Mutating a minibinder against a Helicobacter bilis laccase domain-containing protein

The target was a laccase domain-containing protein from Helicobacter bilis.

Target sequence: MSMVADCNPILVYAKSQNVFAVLHAGRLGVCSKILTHALMLFMRDYGVKTQDICIFIGASIRKCCYKIDKNLALKLIQEFGEKYVICENNSYKFDMIGLLCDEIESFDISLSQVEIYPNCSCCDESYFSYRKENVTGRFGLFANLCD

Starting binder sequence: QFVFYDPDDEVQVMPLDGEDPRNYIVIVKSNTPAKRLQALMMPYDESLSADEVYELYRRRIEELA

Here is the predicted structure of the unmutated complex.
């Protein structure tokens, strides 16, 4: 229930090998390097070269809105450093996109190979809000290989 | 997230760490060289069946073409 708000849909694609991956990456997945795991699979199991990788990060809660409590903030600072934890007015927020981008660059993958959906899924409710009266409305990433 | 594939595509689903099923990787590979990736972000109603969601996706793709 509470974990739905922290999911990052990530798409990794290599046209050269006709392979793509969709990652369902919440905070725990991001912090446990799920993207590194996918990139290693591409390179080791499918022979993908880093220059041929394209990455899309879909709509998710961003650092402007993603509040975390102090205990989690201290743990993240200890594990990843202060860069990804924003402290303002005794409130702590977590920059998952920043962590992911630095992870990508650690593979010598240029950020020019990365597209990031620009809007926070929390801030822009009217953009992703379903002006519908239906409480079952969702926003998702959809993918396939087609002719 | 929704991943669609043809019967002859190779599909793997790999959870990260076996205790949290919400963090996973779905990999799809085709051995058919003419295929290409098609993807988009779109709204959908979670009460829809898988077939209804697929049809919604196809219509949205056609609108963008």
């Amino acid at each position: 229930m509470s974990m739905v708000a922290d999911c990052n849909p990530i798409l990794v694609y290599a046209k050269s090998q006709n392979v793509f991956a969709v990652l369902h990456a919440g905070r725990l997945g991001v912090c446990s390097k799920i993207l590194t795991h996918a990139l290693m699979l591409f390179m080791r199991d499918y022979g993908v070269k880093t220059q041929d990788i394209c990455i899309f990060i879909g709509a998710s809660i961003r650092k402007c809105c993603y509040k975390i409590d102090k205990n989690l903030a201290l743990k993240l600072i200890q594990e990843f450093g202060e860069k990804y934890v924003i402290c303002e007015n005794n409130s702590y927020k977590f920059d998952m996109i920043g962590l992911l981008c630095d992870e990508i660059e650690s593979f010598d993958i240029s950020l020019s190979q990365v597209e990031i959906y620009p809007n926070c899924s929390c801030c822009d409710e009217s953009y992703f809000s379903y002006r519908k009266e239906n409480v079952t409305g969702r926003f998702g990433l959809f993918a396939n290989l087609c002719d | 997230q929704f991943v669609f594939y043809d019967p002859d595509d190779e599909v793997q689903v790999m959870p990260l760490d076996g205790e949290d099923p919400r963090n996973y990787i779905v990999i799809v590979k085709s051995n058919t060289p003419a295929k290409r990736l098609q993807a988009l972000m779109m709204p959908y109603d979670e009460s829809l069946s898988a077939d209804e969601v697929y049809e919604l996706y196809r219509r949205r793709i056609e609108e963008l073409a």

All structures and changes in binding described here were predicted, not measured.

The first mutant combined L37I, P43M and Y44V in the binder's third strand with D45E just beyond it. Binder L37 had touched target L11, Y13 and F20, while P43, Y44 and D45 covered target Y130, T136, R138 to G140, and F142. Introduced into the starting binder, our initial reference, the set was a predicted setback for binding. I37 lost a backbone hydrogen bond to target Y13, E45 lost the bond to target T136, and V44 rested only against target F142. Valine probably covered too little of the tyrosine's surface.

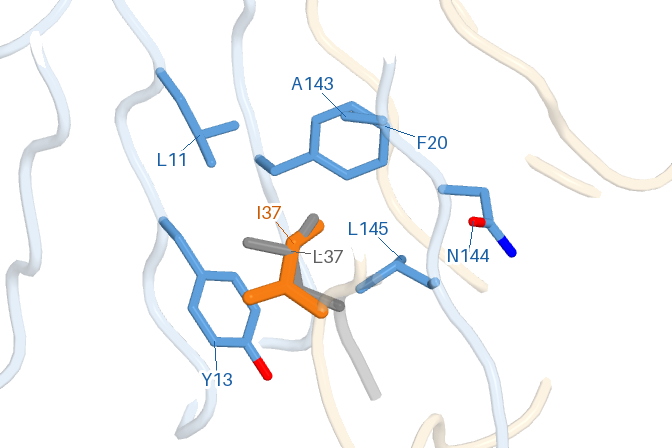
L37I is shown near target L11, Y13 and F20, with the old side chain gray, the new one orange and target residues blue. These views use one predicted model apiece and draw its polar contacts as dashes; the discussion ignores those that don't recur across predictions.

Q1L and Y24N changed two binder residues touching target H24, with the N-terminal Q1 also reaching target P9, V22 and L23. With these in the binder, predicted affinity fell. L1 kept only target H24, and N24, in the second strand, lost its backbone pairing. Leucine cannot hydrogen-bond through its side chain, and asparagine may have been a poor substitute for a ring against histidine.

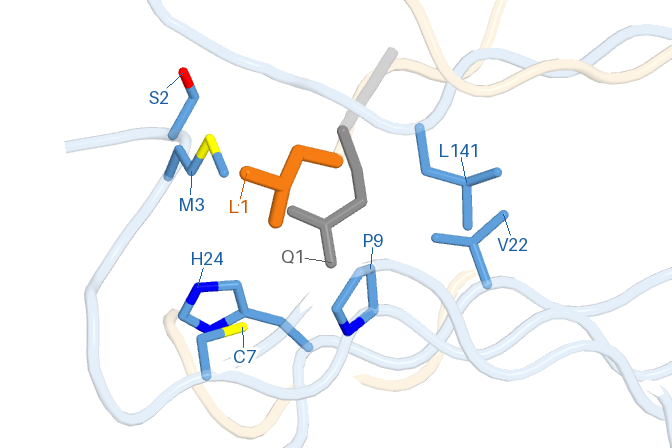
Q1L is shown near target P9, V22 and H24.

V28A and M42F altered the binder's second and third strands, where the old residues lay against target F20 and F142, respectively. This mutant's modelled binding fell far short of the reference. Both positions kept their partners and backbone bonds, so the contacts did not explain so large a drop.

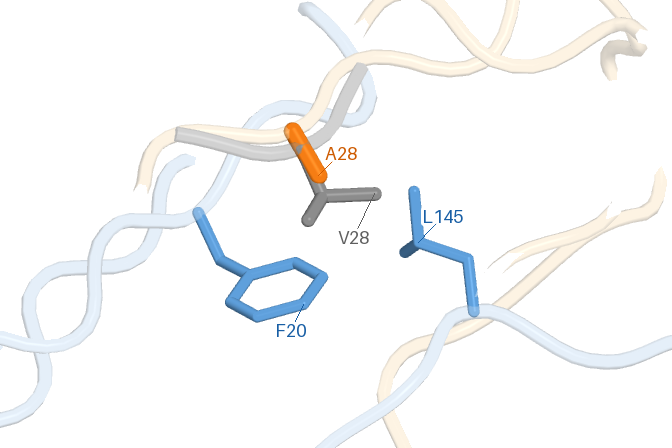
V28A is shown near target F20 and L145.

Next came V28R, D45I, E46K and V53L. Binder V28 had touched target F20, helix residue V53 target F142, and loop residues D45 and E46 target T136, with E46 also salt-bridging target R138. The set was a large predicted setback. No reliable bound arrangement emerged, although lysine beside target R138 could plausibly have turned attraction into repulsion.

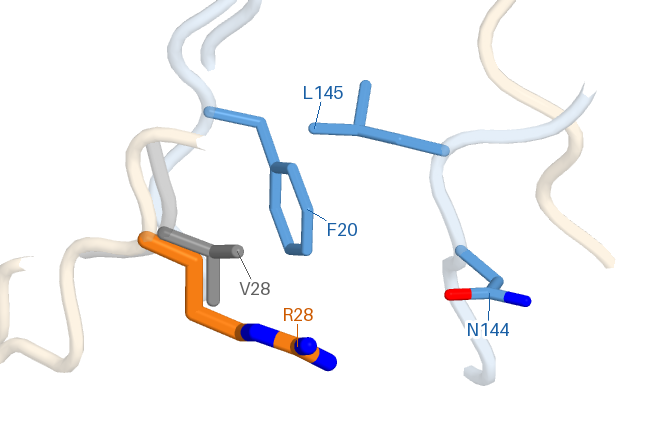
V28R is shown near target F20, N144 and L145.

Y44H and E46F replaced two binder residues that met target R138. With both installed, computed affinity dropped. H44 kept its backbone bond but leaned only on target F142, while F46 lost the salt bridge and the bond to target T136. A smaller ring and a missing negative charge may both have contributed.

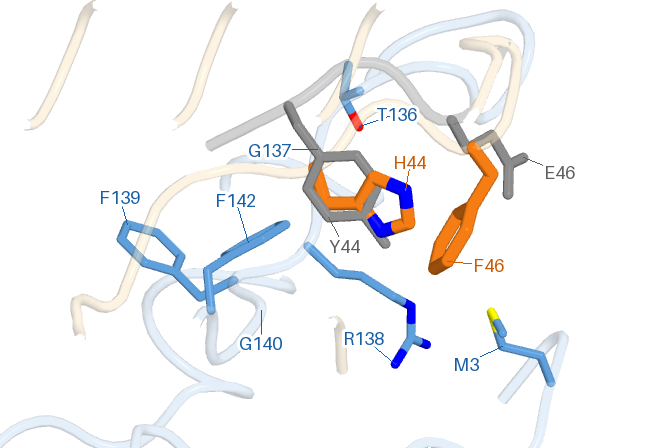
Y44H and E46F are shown near target T136, R138 and F142.

L16M, V28H, P43M and E46G came together. Binder loop residue L16 had touched target G29 and I34, and the other three reached target F20, F139 and R138, respectively. Predicted binding underperformed the reference. M16 traded target G29 for H37 and H28 added target L145, but G46 had no side chain for target R138, a loss that perhaps outweighed any gains.

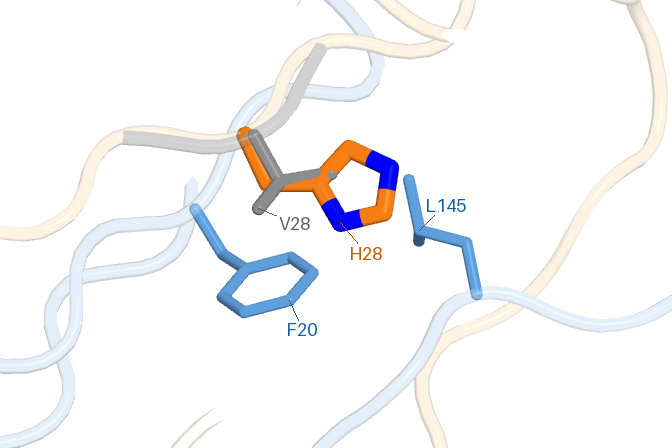
V28H is shown near target F20 and L145.

V3L, F4L, Q12E and L40P followed. Binder V3 had touched target F20 and V22, F4 target F142, and Q12 target Y46, while L40 paired its backbone with target F142. The combination was a major setback for modelled binding. The binder could not be placed with confidence. Proline lacks an amide hydrogen and may have disrupted the third strand's pairing.

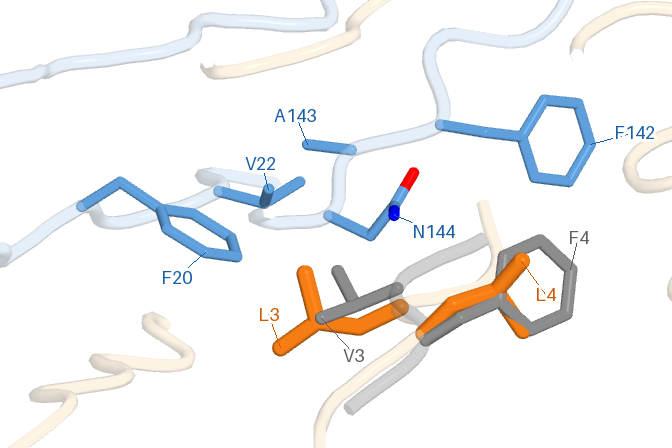
V3L and F4L are shown near target F20, V22 and F142.

F2G and R22E changed two binder loops, where F2 had rested on target F142 and R22 on target M3. With this pair in the binder, predicted affinity rose, and the mutant became the reference. Both side-chain contacts disappeared, yet G2 kept its backbone bonds to target L141 and A143, and E22 its bond to target H24. Glycine may have eased the backbone's fit, but its effect could not be separated from the charge reversal.

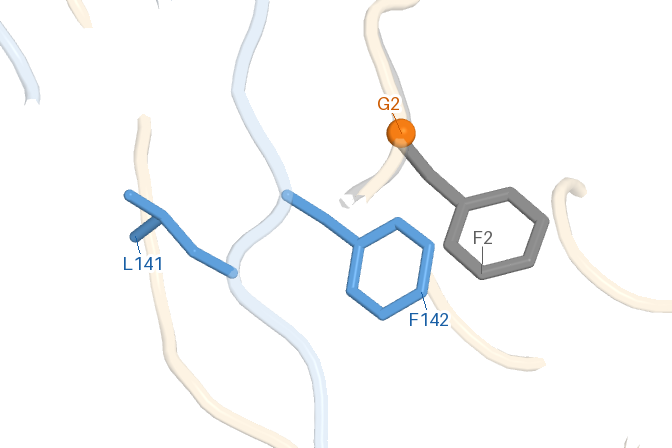
F2G is shown near target L141 and F142.

V26M, K29W, M42W and E46H were added to that background. Binder V26 had paired with target V22, K29 lay against target V19 and Y46, M42 against target F142, and E46 bridged to target R138. Computed binding trailed the reference. The tryptophans found no new partners, and M26 added side-chain contact with target V22. H46 replaced the salt bridge with a hydrogen bond, probably a poorer match for arginine.

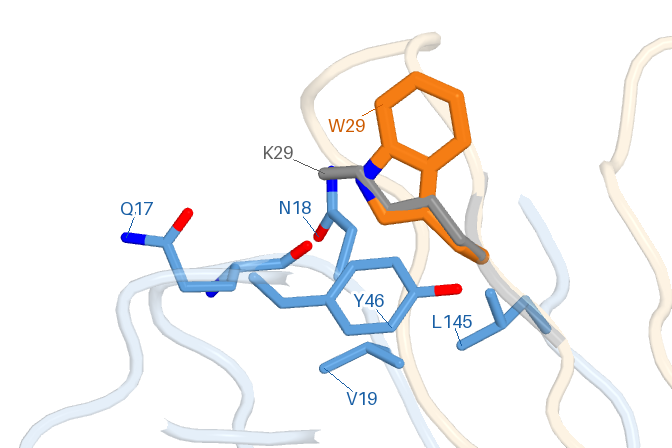
K29W is shown near target Q17, V19 and Y46.

M14L, I27F, K29S and M42Q spanned the binder's three strands. M14 and I27 had touched target L41, I27 and K29 target Y46, and M42 target F142. Together they were a predicted setback. F27 added target V19 and F42, but L14 only grazed target L41, and S29 lost target Q17 and V19. The shorter reach at binder positions 14 and 29 may have cost more than the ring gained.

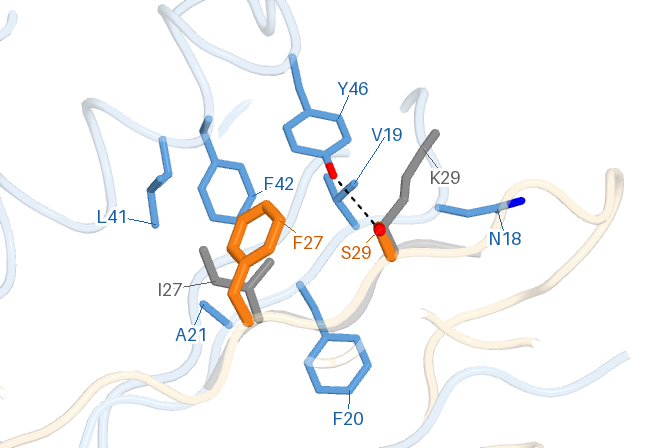
I27F and K29S are shown near target V19, L41, F42 and Y46.

Another mutant carried Q12R, V26D, T32R and K35R. Binder Q12, in the first strand, had hydrogen-bonded to target Y46, and V26 paired with target V22. In a loop, T32 skimmed target N18 and K35 touched target L145 and C146. Expected affinity rose, and these mutations joined the reference. R12 kept its bond and gained a salt bridge to target D45. R35 bridged to target D147 and hydrogen-bonded to the neighbouring backbone, while D26 and R32 bonded through their own backbones. Long, positive side chains meeting target acids were a likely reason, though no mutation was isolated.

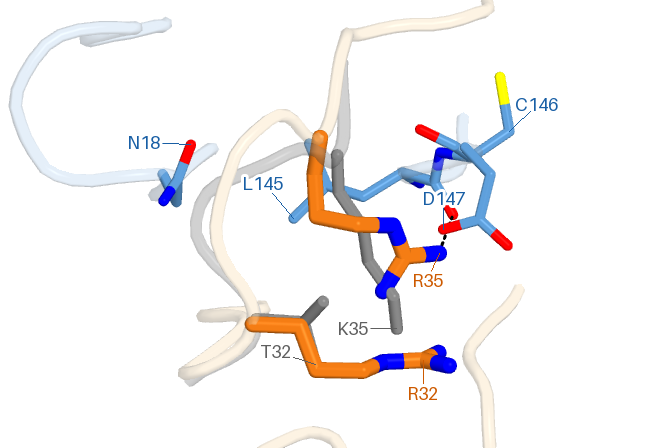
K35R and T32R are shown near target N18, L145, C146 and D147.

A39S and Y57F altered a strand and a helix residue of the binder that both touched target A143, with Y57 also hydrogen-bonding to target N144. Modelled binding underperformed the new reference. Both kept their packing, but F57 lacked the hydroxyl for that bond. This loss, or a polar serine against a nonpolar partner, could account for the decline.

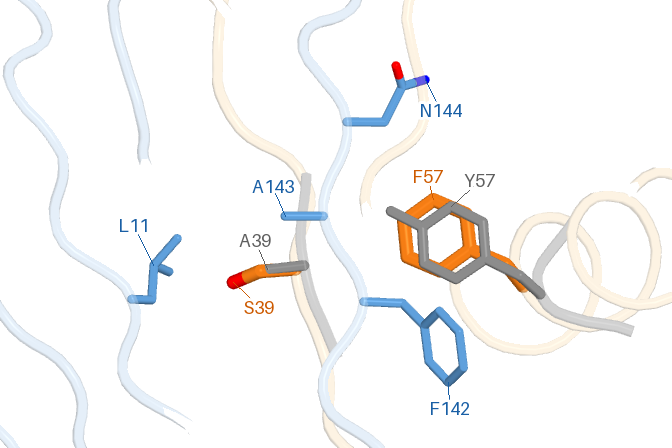
Y57F and A39S are shown near target F142, A143 and N144.

E22V, L40F, P43K and D45S were tried together. Binder E22 had touched target S2, L40 paired with target F142, P43 rested on target F139, and D45 brushed target G137. The set was a severe predicted setback. F40 kept its backbone pairing, but the other three made only glancing contact. Lysine may have suited the surface beside target R138 and F139 less well than rigid, uncharged proline.

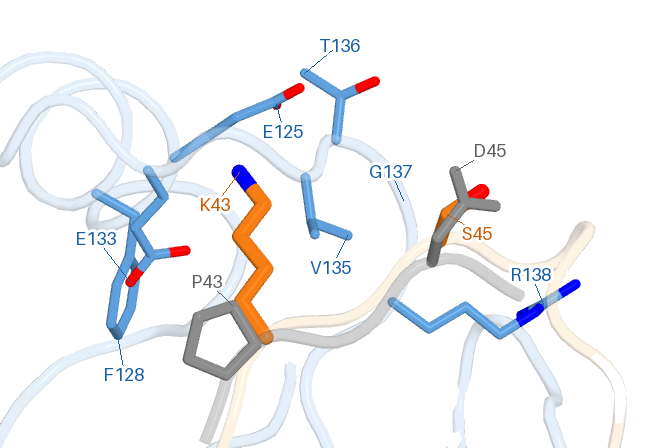
P43K and D45S are shown near target E125, F128, T136 and R138.

R12I, D20N, E22M and L40N came next. Binder R12 had engaged target D45 and Y46, D20 grazed target L28, E22 touched target S2, and L40 paired with target F142. With these changes, computed affinity fell sharply. The binder shifted, bringing I12 to target F20 and A143 and removing Q1 from target P9, V22 and H24. The lost salt bridge may have helped set the original orientation.

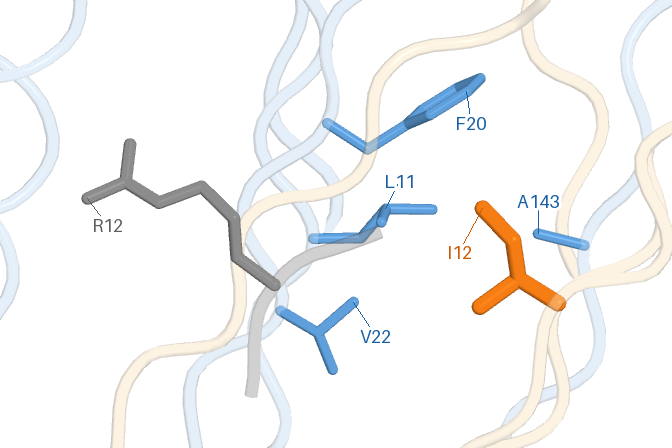
R12I is shown near target F20, V22 and A143, with the old binder laid onto the new pose.

G2P and V3A changed the binder's N-terminal loop, where G2 had paired with target L141 and A143 and V3 touched target F20 and V22. Predicted binding fell below the reference. Neither new residue held a stable contact, and binder Q1 lost partners too, suggesting that the segment had loosened.

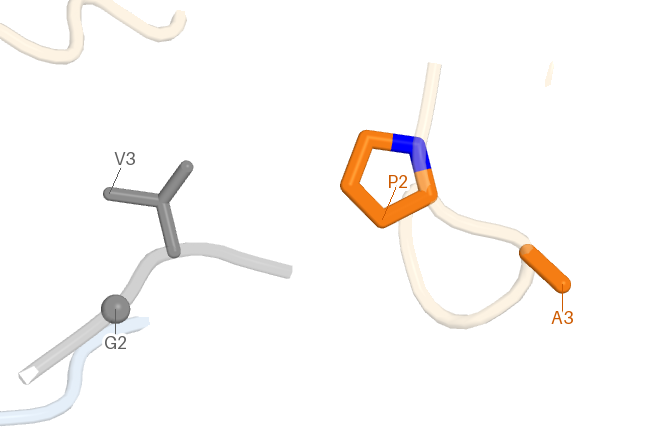
G2P and V3A are shown with the old binder laid onto the new pose and no target residue close enough to draw.

G2P was also paired with Y57F, at binder positions that had hydrogen-bonded to target L141 and A143, and to target N144, respectively. The pair was a setback for modelled binding. P2 kept the bond to target A143 and touched target V22 and H24 in place of binder Q1. The bonds to target L141 and N144 vanished, probably because proline lacks the amide hydrogen and phenylalanine the hydroxyl.

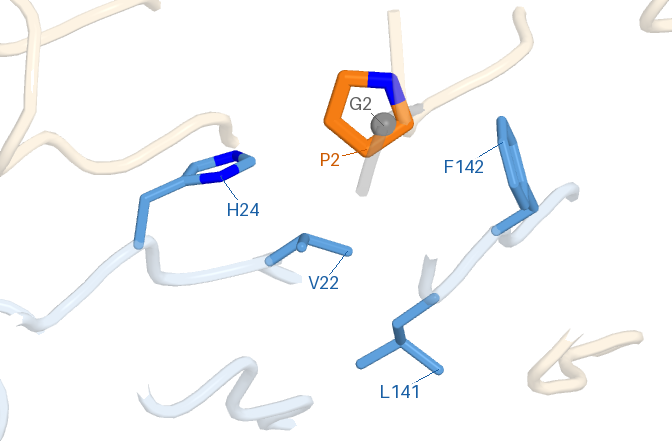
G2P is shown near target V22, H24 and L141.

The best design carried F2G, Q12R, R22E, V26D, T32R and K35R, and was predicted to bind far better than the start.

Final binder sequence: QGVFYDPDDEVRVMPLDGEDPENYIDIVKSNRPARRLQALMMPYDESLSADEVYELYRRRIEELA

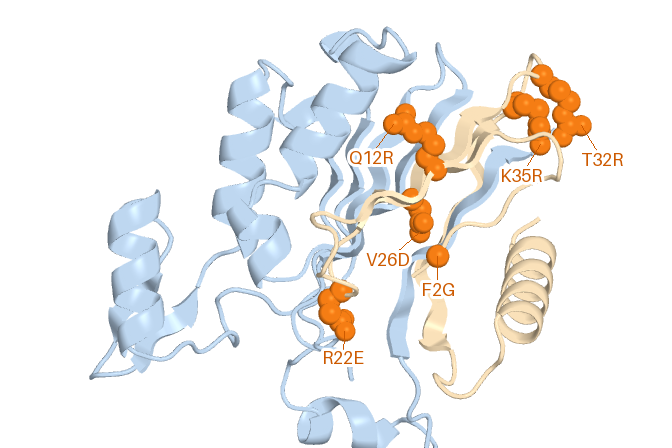
The final complex is shown with the target pale blue, the binder pale orange and side chains that differ from the start as orange spheres.

The predictions favored a binder that paired backbones with two target stretches, using positions 24 to 30 along target H24 to N18 and positions 36 to 44 along target C146 to R138, supported by G2 and F4. Nonpolar binder side chains V3, I25, I27, V28, L37, M41 and M42 covered the adjoining surface, alongside P43 and tyrosines at 24, 44 and 57. Complementary charges were favored too: arginines at binder 12 and 35 for target D45 and D147, and glutamate at binder 46 for target R138.

Because mutations always came in groups, these preferences remain inferences. The models disfavored sets that put proline at binder 2 or 40, shrank the tyrosines, replaced V28, M42 or P43, or removed the charge at 12 or 46.